Side-chain changes in a minibinder against a Fusobacterium PRD domain-containing protein

The site on this PRD domain-containing protein from Fusobacterium posed a mixed chemical problem. Hydrophobic side chains on its helices and loops lay among acidic and basic ones, so a binder had to cover nonpolar surface while accommodating charges of both signs. The starting design, a 92-residue minibinder, approached it with its second and third helices.

Target sequence: MKELLKDVQTRLKMSDEEFDMYLPDAEHTTKILKEEKIEFLPDFKLVFYAHMISLAKRLKEDIALDCGDDCPEDEVEREAIEVSEKIIIPLAEKYKRDLNRMEIVLAAIQLQLAMEMQKEN

Starting binder: MNLKFIEELIEEVEKIDEDDDDERIELLKKLEFMLERYIHQMSLQFLRAFRKSGDKEERKKIREKYVEDMEEAMDLFAKIKEEEKEKEEKNQ

Predicted starting complex, target first:
Amino acid sequence: MKELLKDVQTRLKMSDEEFDMYLPDAEHTTKILKEEKIEFLPDFKLVFYAHMISLAKRLKEDIALDCGDDCPEDEVEREAIEVSEKIIIPLAEKYKRDLNRMEIVLAAIQLQLAMEMQKEN
Amino acid sequence: MNLKFIEELIEEVEKIDEDDDDERIELLKKLEFMLERYIHQMSLQFLRAFRKSGDKEERKKIREKYVEDMEEAMDLFAKIKEEEKEKEEKNQ
């Protein structure tokens, strides 16, 4: 786990200060993934954690992603949405932000991909 | 929209006069946001393709393409972050 998060830091060129700031959020994410028994393929794991760190930064900075008219919630399985909520709702509370439904759905897309790929293997 | 378009926009932002640092940073943050949106749209497209495929070999190719595209996107993300960091260092 620590080695994976160091790989994320290296790939995203995060300073040690920035890494330390968001490390607890990455650890929270890992805890939920383990509880839900979701495993990413190695290449996708890096992508997912990069997304989650960016999400935590958006929460800290009060930046909302704009989906426009395209909200694909009905294309994502409820199980993936529920896992996304378990990860993101506590993060939104930590940073004292309103829950952004779009962030829930967008993270759930990557979770759904992980679940689909897990079933294939 | 594709990753080459986003890369071209990053290169145009790099040409902005350093005296306009506030404008440059705002544009870099907009590009970061656009890249995040593109990553989400691409992930949705791959999910749709992955679920539509009835062939394990085709799904393997879809997975490999997704990884390749996402690695390119992460390289662009790192480039944007480096440009943002460079501005902060100059202001000190």

All structures and binding effects described here were computed, not measured. Each mutant was built on the best design up to that point, the parent sequence, and compared with it. Mutations always refer to the binder.

1. With p.Met70Tyr + p.Glu82Tyr, predicted binding came out weaker than for the parent sequence. Both positions lay on helix 3. Tyr70 rested against target Val47, as methionine had, so the larger ring found no new partner. Glu82 had lain against target Lys13, which Tyr82 only grazed. Removing an acid beside a lysine may have been costly, but the two mutations were not separated, and neither was kept.

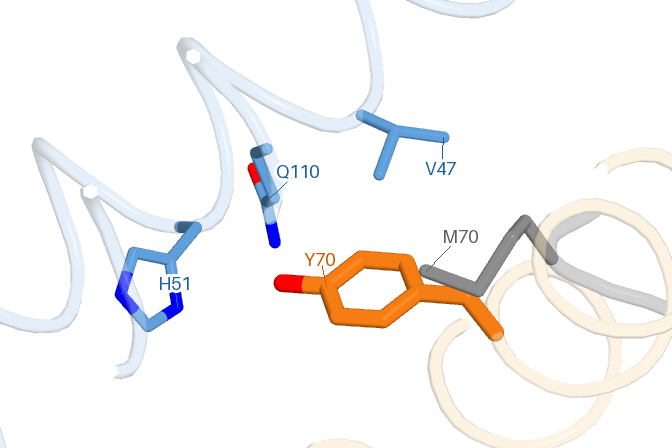
The binder mutation p.Met70Tyr near target Val47, His51 and Gln110, with the old side chain in gray, the new one in orange and target residues in blue. Throughout, dashed lines are the polar contacts of just the one model drawn; only those that persist from model to model count as bonds in the text.

2. Computationally, the binder carrying p.Leu44Val + p.Phe46Leu bound comparably to the parent sequence. On helix 2, the shorter Val44 still reached target Pro72 but no longer Ile109. Leu46 settled against target Phe44 and Leu113, where the phenylalanine had made no consistent contact. Hydrophobic packing lost at one position may have been recovered at the other. The parent was retained.

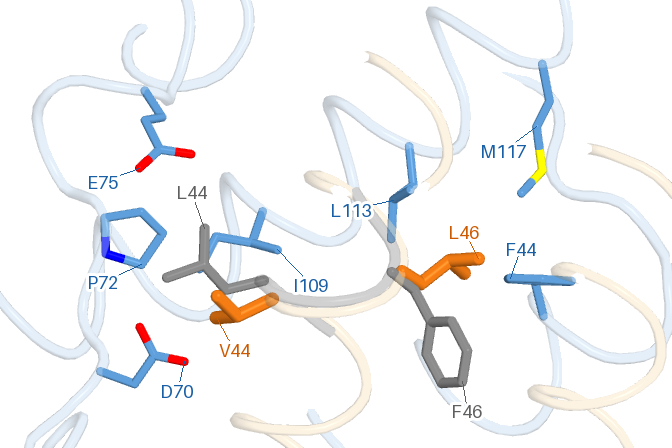
The binder mutations p.Leu44Val + p.Phe46Leu, with target residues including Phe44, Pro72, Ile109 and Leu113.

3. Here p.Phe50Tyr + p.Lys81Met was examined, and predicted binding was enhanced. On helix 2, Phe50 had lain across target Glu116, Met117 and Glu120. Tyrosine kept the packing on Met117 and Glu120 and added a hydrogen bond to Glu120, as suits a ring that ends beside a carboxylate. On helix 3, Met81 met target Met14, giving up the lysine's salt bridge to target Glu18 but also its like-charge approach to target Lys57. Either change could have helped, and both were carried forward.

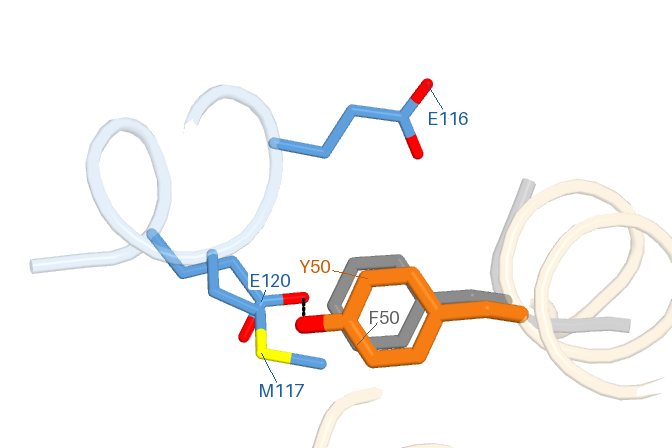
The binder mutation p.Phe50Tyr beside target Glu116, Met117 and Glu120.

4. What p.Ser43Asn produced was tighter predicted binding. This serine in helix 2 had only brushed target Ile109, Gln110 and Leu113, whereas asparagine packed against Gln110. The longer amide probably filled the space better while remaining compatible with a polar neighbor. Binder His40 also came against target His51. The gain could be assigned to this single mutation, which joined the parent sequence.

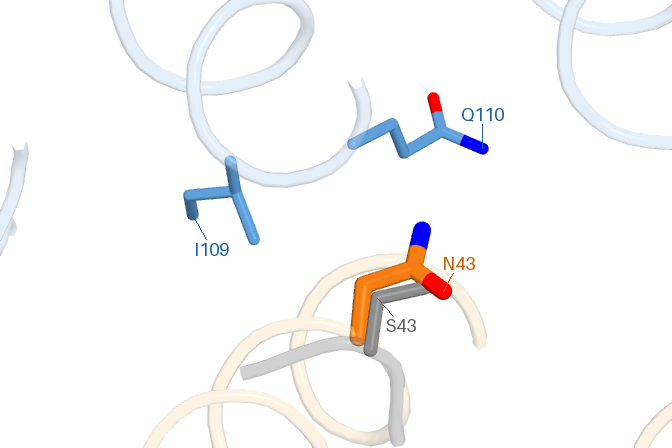
The binder mutation p.Ser43Asn beside target Ile109 and Gln110.

5. Modeling suggested that, upon p.Ala78Met, the binder lost affinity for the target. The alanine on helix 3 had scarcely reached target Arg11 and Lys13. Methionine extended to target Leu12, but binder Phe77 lost its own contact with that leucine and binder Met74 came away from target Arg11. In this setting, the longer side chain seemed to displace existing packing. Alanine stayed.

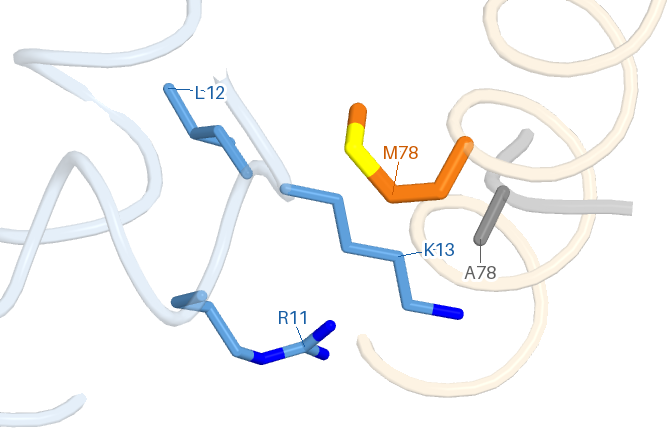
The binder mutation p.Ala78Met beside target Arg11, Leu12 and Lys13.

6. With p.Phe33Thr + p.Arg59Phe, predicted binding came out far weaker than for the parent sequence. Phe33 on helix 2 had covered Leu65 in a target loop, which the small, polar threonine hardly reached. Arg59 on helix 3 had formed a salt bridge with target Glu120, while phenylalanine found no stable partner. A hydrophobic contact and a charge pair thus disappeared together, and their shares of the loss were unknown. The pair was discarded.

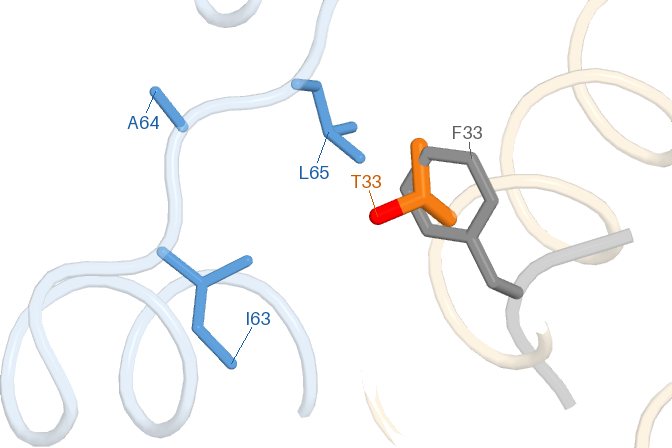
The binder mutation p.Phe33Thr beside target Ile63, Ala64 and Leu65.

7. Computationally, the binder carrying p.Phe46Tyr + p.Leu47Phe bound about as well as the parent sequence. In this parent, Phe46 lay against target Phe44, Leu113 and Met117. Tyr46 held none of these contacts, perhaps because its hydroxyl suited the nonpolar patch poorly. Phe47 kept the leucine's contacts with target Ile109, Gln112 and Leu113 and extended to Glu75 and Val76. The two effects may have offset each other, and neither mutation was adopted.

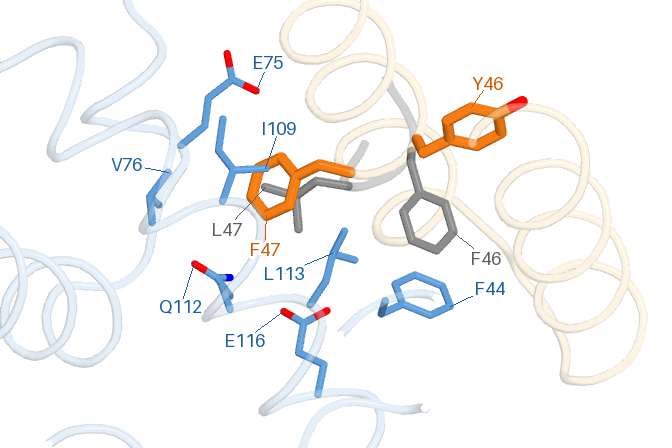
The binder mutations p.Phe46Tyr + p.Leu47Phe, with target residues including Phe44, Glu75, Val76, Ile109 and Leu113.

8. Here p.Asn43Ser + p.Glu82Tyr was examined, and predicted binding was diminished. Restoring serine undid the packing on target Gln110 gained in mutant 4. Tyr82 still lay against target Lys13 but could not replace the glutamate's salt bridge. The reversion was a likely contributor, given the earlier single mutation. Tyr82 had now appeared in two weaker mutants, although never alone. The parent was unchanged.

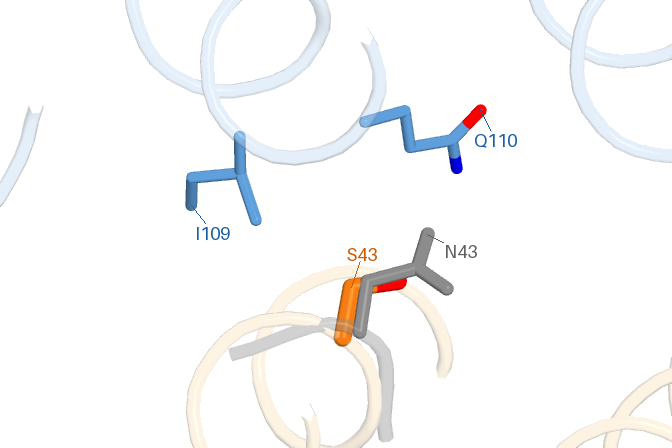
The binder mutation p.Asn43Ser beside target Ile109 and Gln110.

9. What p.Leu44Thr + p.Leu47Tyr produced was essentially unaltered predicted binding. Like valine before it, Thr44 kept target Pro72 and lost Ile109. Tyr47 preserved the leucine's packing on target Ile109, Gln112 and Leu113, and both touched Glu75 and hydrogen-bonded to its backbone. Binder Asn43, meanwhile, came away from target Gln110. There was evidently room for a ring at position 47, but the pair brought no net benefit and was not kept.

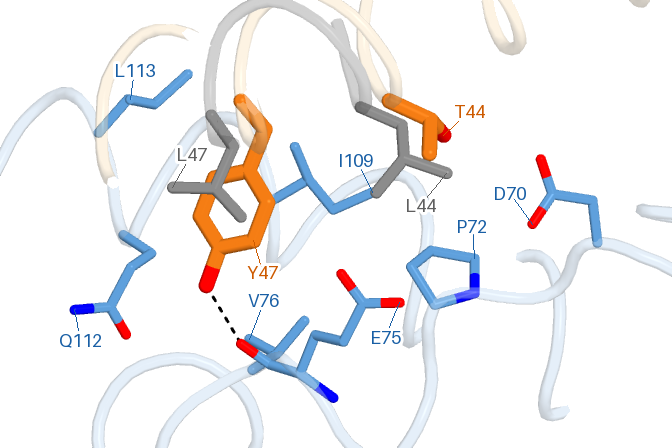
The binder mutations p.Leu44Thr + p.Leu47Tyr, with target residues including Pro72, Glu75, Ile109 and Leu113.

10. Modeling suggested that, upon p.Arg37Ser + p.Met81Gln, the binder retained its affinity for the target. In this parent, Arg37 on helix 2 only skimmed the target loop from Leu65 to Gly68, so serine had little to lose. Gln81 exchanged the methionine's packing, by then on target Lys13, for a hydrogen bond to target Lys57. Both positions appeared fairly permissive, and the parent stood.

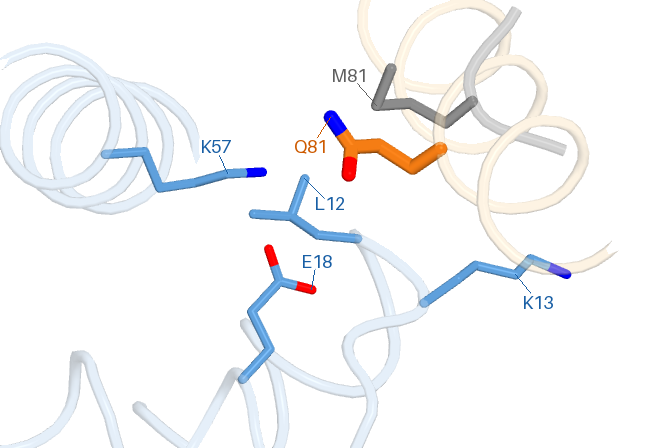
The binder mutation p.Met81Gln among target Leu12, Lys13, Glu18 and Lys57.

11. With p.Glu36Gln + p.Leu47Arg + p.Arg48Trp, predicted binding came out far weaker than for the parent sequence. All three lay on helix 2. Gln36 stayed against target Leu65 but lost the salt bridge to target Arg58. Trp48 gave up the bridge to target Glu75 and made no lasting contact. Arg47 paired with target Glu77 and Glu116, hydrogen-bonded to the Glu75 backbone and still touched Leu113, but left Ile109 and Gln112. The new charge pairs apparently could not repay the lost bridges and packing, though no single mutation could be blamed. None was kept.

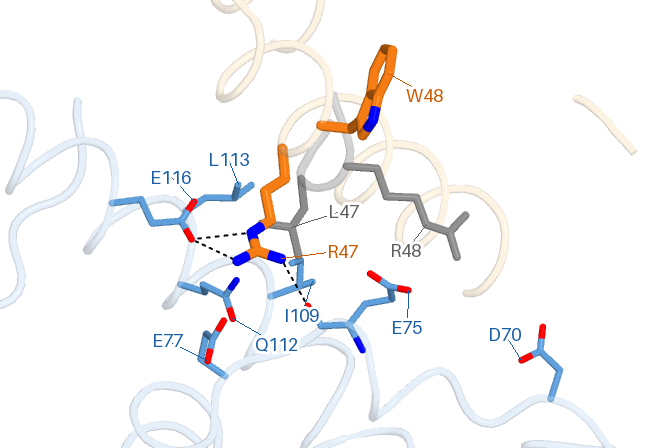
The binder mutations p.Leu47Arg + p.Arg48Trp, with target residues including Glu75, Glu77, Ile109, Leu113 and Glu116.

12. Computationally, the binder carrying p.Val67Phe bound comparably to the parent sequence. Valine and phenylalanine at this helix 3 position both rested on target Asp43 and Phe44. The ring was accommodated but reached no new partner, suggesting that valine already supplied the useful packing. Valine was retained.

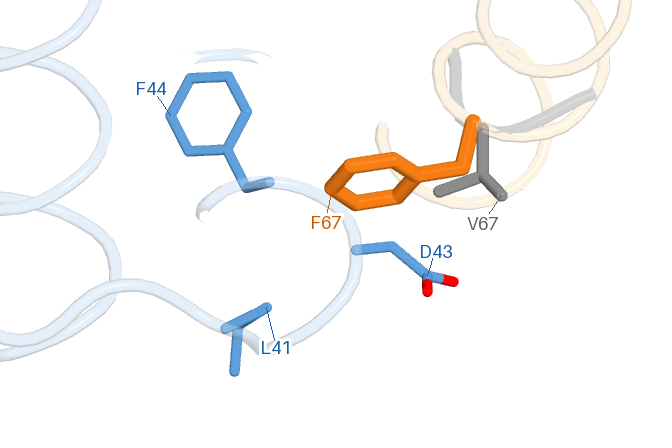
The binder mutation p.Val67Phe beside target Leu41, Asp43 and Phe44.

13. Here p.Met74Phe + p.Glu82Asp was examined, and predicted binding was enhanced. On helix 3, Phe74 lay against target Arg11 as methionine had, and Asp82 preserved the salt bridge to target Lys13 while losing the glutamate's packing on it. A flat ring can pack well against arginine, and both new side chains were less flexible, but the contacts themselves did not explain the gain. Both mutations entered the parent sequence.

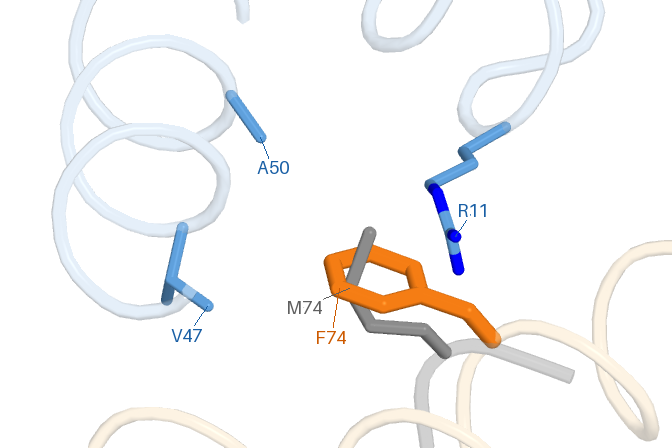
The binder mutation p.Met74Phe beside target Arg11, Val47 and Ala50.

14. What p.Ala78Met produced in this new parent was little change in predicted binding. Alanine had only grazed target Lys13, while methionine packed against both Arg11 and Lys13. Unlike in mutant 5, it did not settle on target Leu12, and no neighboring contacts were lost. Its effect therefore seemed to depend on its surroundings, now including Phe74 and Asp82. It helped in neither setting, and alanine stayed.

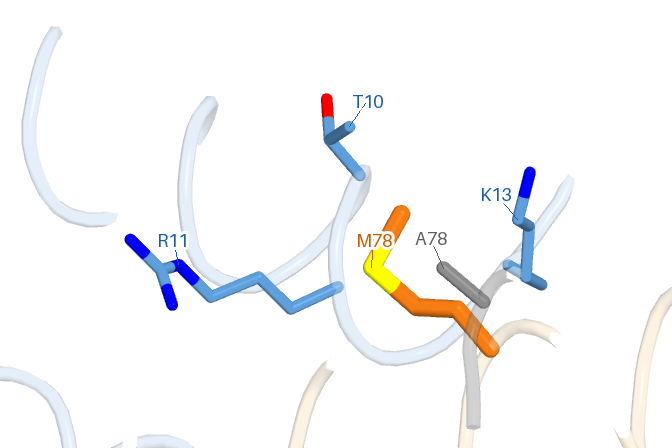
The binder mutation p.Ala78Met beside target Thr10, Arg11 and Lys13.

15. Modeling suggested that, upon p.Glu26Ala + p.Phe33Leu + p.Arg59Lys, the binder gained affinity for the target. Position 26 on helix 2 made no regular contact as either residue. Leu33 packed on target Arg58 and Ile63, where phenylalanine had used Leu65 and Asp66. Lys59 kept the salt bridge to target Glu120. Binder Lys29 also reached target Glu61 and Ile63, though it approached the like charge of target Lys57. In contrast to mutant 6, position 33 stayed hydrophobic and position 59 positive. The source of the gain was not isolated, and all three were carried forward.

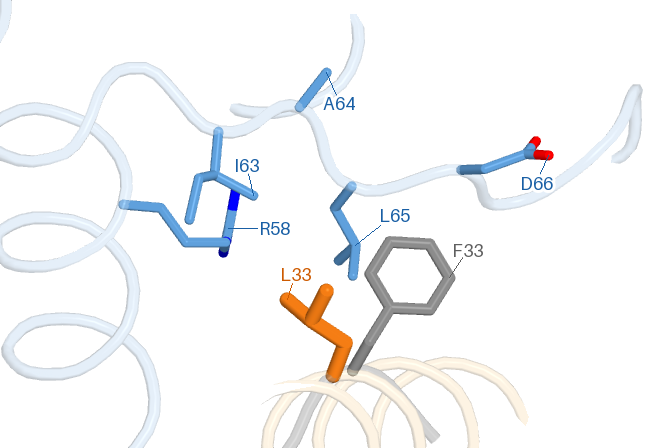
The binder mutation p.Phe33Leu beside target Arg58, Ile63, Ala64, Leu65 and Asp66.

16. With p.Phe46Leu + p.Tyr66Trp, predicted binding came out about equal to that of the parent sequence. Leu46 kept target Phe44 and Leu113 but lost Met117. On helix 3, Trp66 extended the tyrosine's contact with target Phe44 to Asp43 and Val47. Elsewhere, binder Arg48 lost a salt bridge to target Asp70. Gains and losses seemed to balance, and the pair was not adopted.

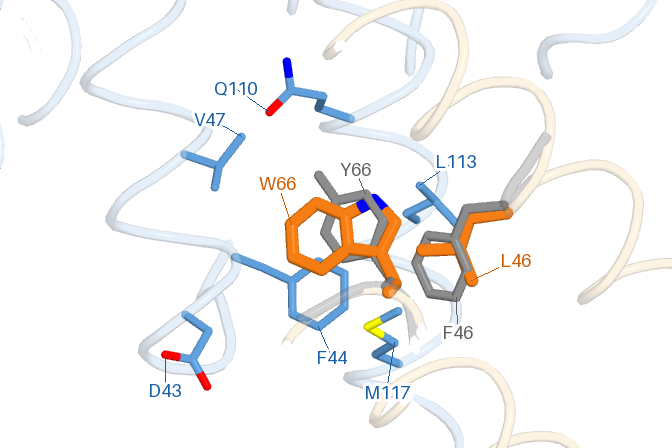
The binder mutations p.Phe46Leu + p.Tyr66Trp, with target residues including Asp43, Phe44, Val47, Leu113 and Met117.

The best design overall was mutant 15, which carried p.Glu26Ala + p.Phe33Leu + p.Ser43Asn + p.Phe50Tyr + p.Arg59Lys + p.Met74Phe + p.Lys81Met + p.Glu82Asp. Its predicted binding was far better than that of the starting design, and its interface was modeled with confidence.

Final binder: MNLKFIEELIEEVEKIDEDDDDERIALLKKLELMLERYIHQMNLQFLRAYRKSGDKEEKKKIREKYVEDMEEAFDLFAKIMDEEKEKEEKNQ

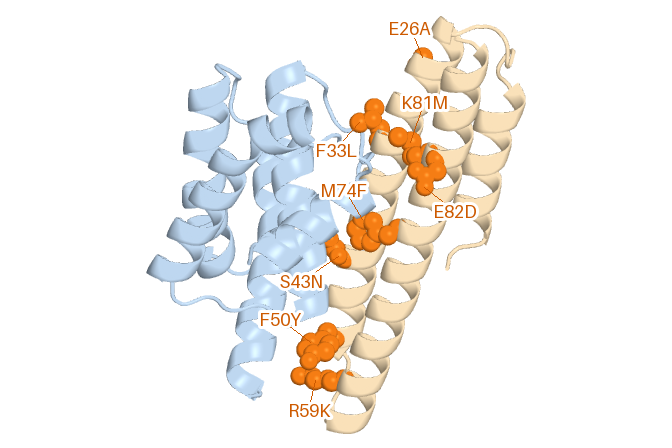
The whole final complex, with the target in pale blue, the binder in pale orange and side chains that differ from the start as orange spheres.

The predictions favored a hydrophobic center flanked by matched charges. Binder Phe46, Leu47, Tyr66, Val67 and Met70 covered target Phe44, Val47, Ile109, Leu113 and Met117, and larger rings at positions 47, 66 and 67 gave no net gain in the mutants tried. The clearest single preference was asparagine over serine at binder position 43, against target Gln110. Support from combined mutations extended to leucine at 33 against target Ile63, a hydrogen-bonding tyrosine at 50 beside target Glu120, phenylalanine at 74 against target Arg11, and an uncharged residue at 81.

Around this center, the predictions favored acids at binder positions 36 and 82, facing target Arg58 and Lys13, and bases at 48 and 59, facing target Glu75 and Glu120. The changes to avoid, mostly judged in combination, were neutralizing those charges, placing a small polar residue at 33 or arginine at 47, and replacing the small alanine at 78 with methionine.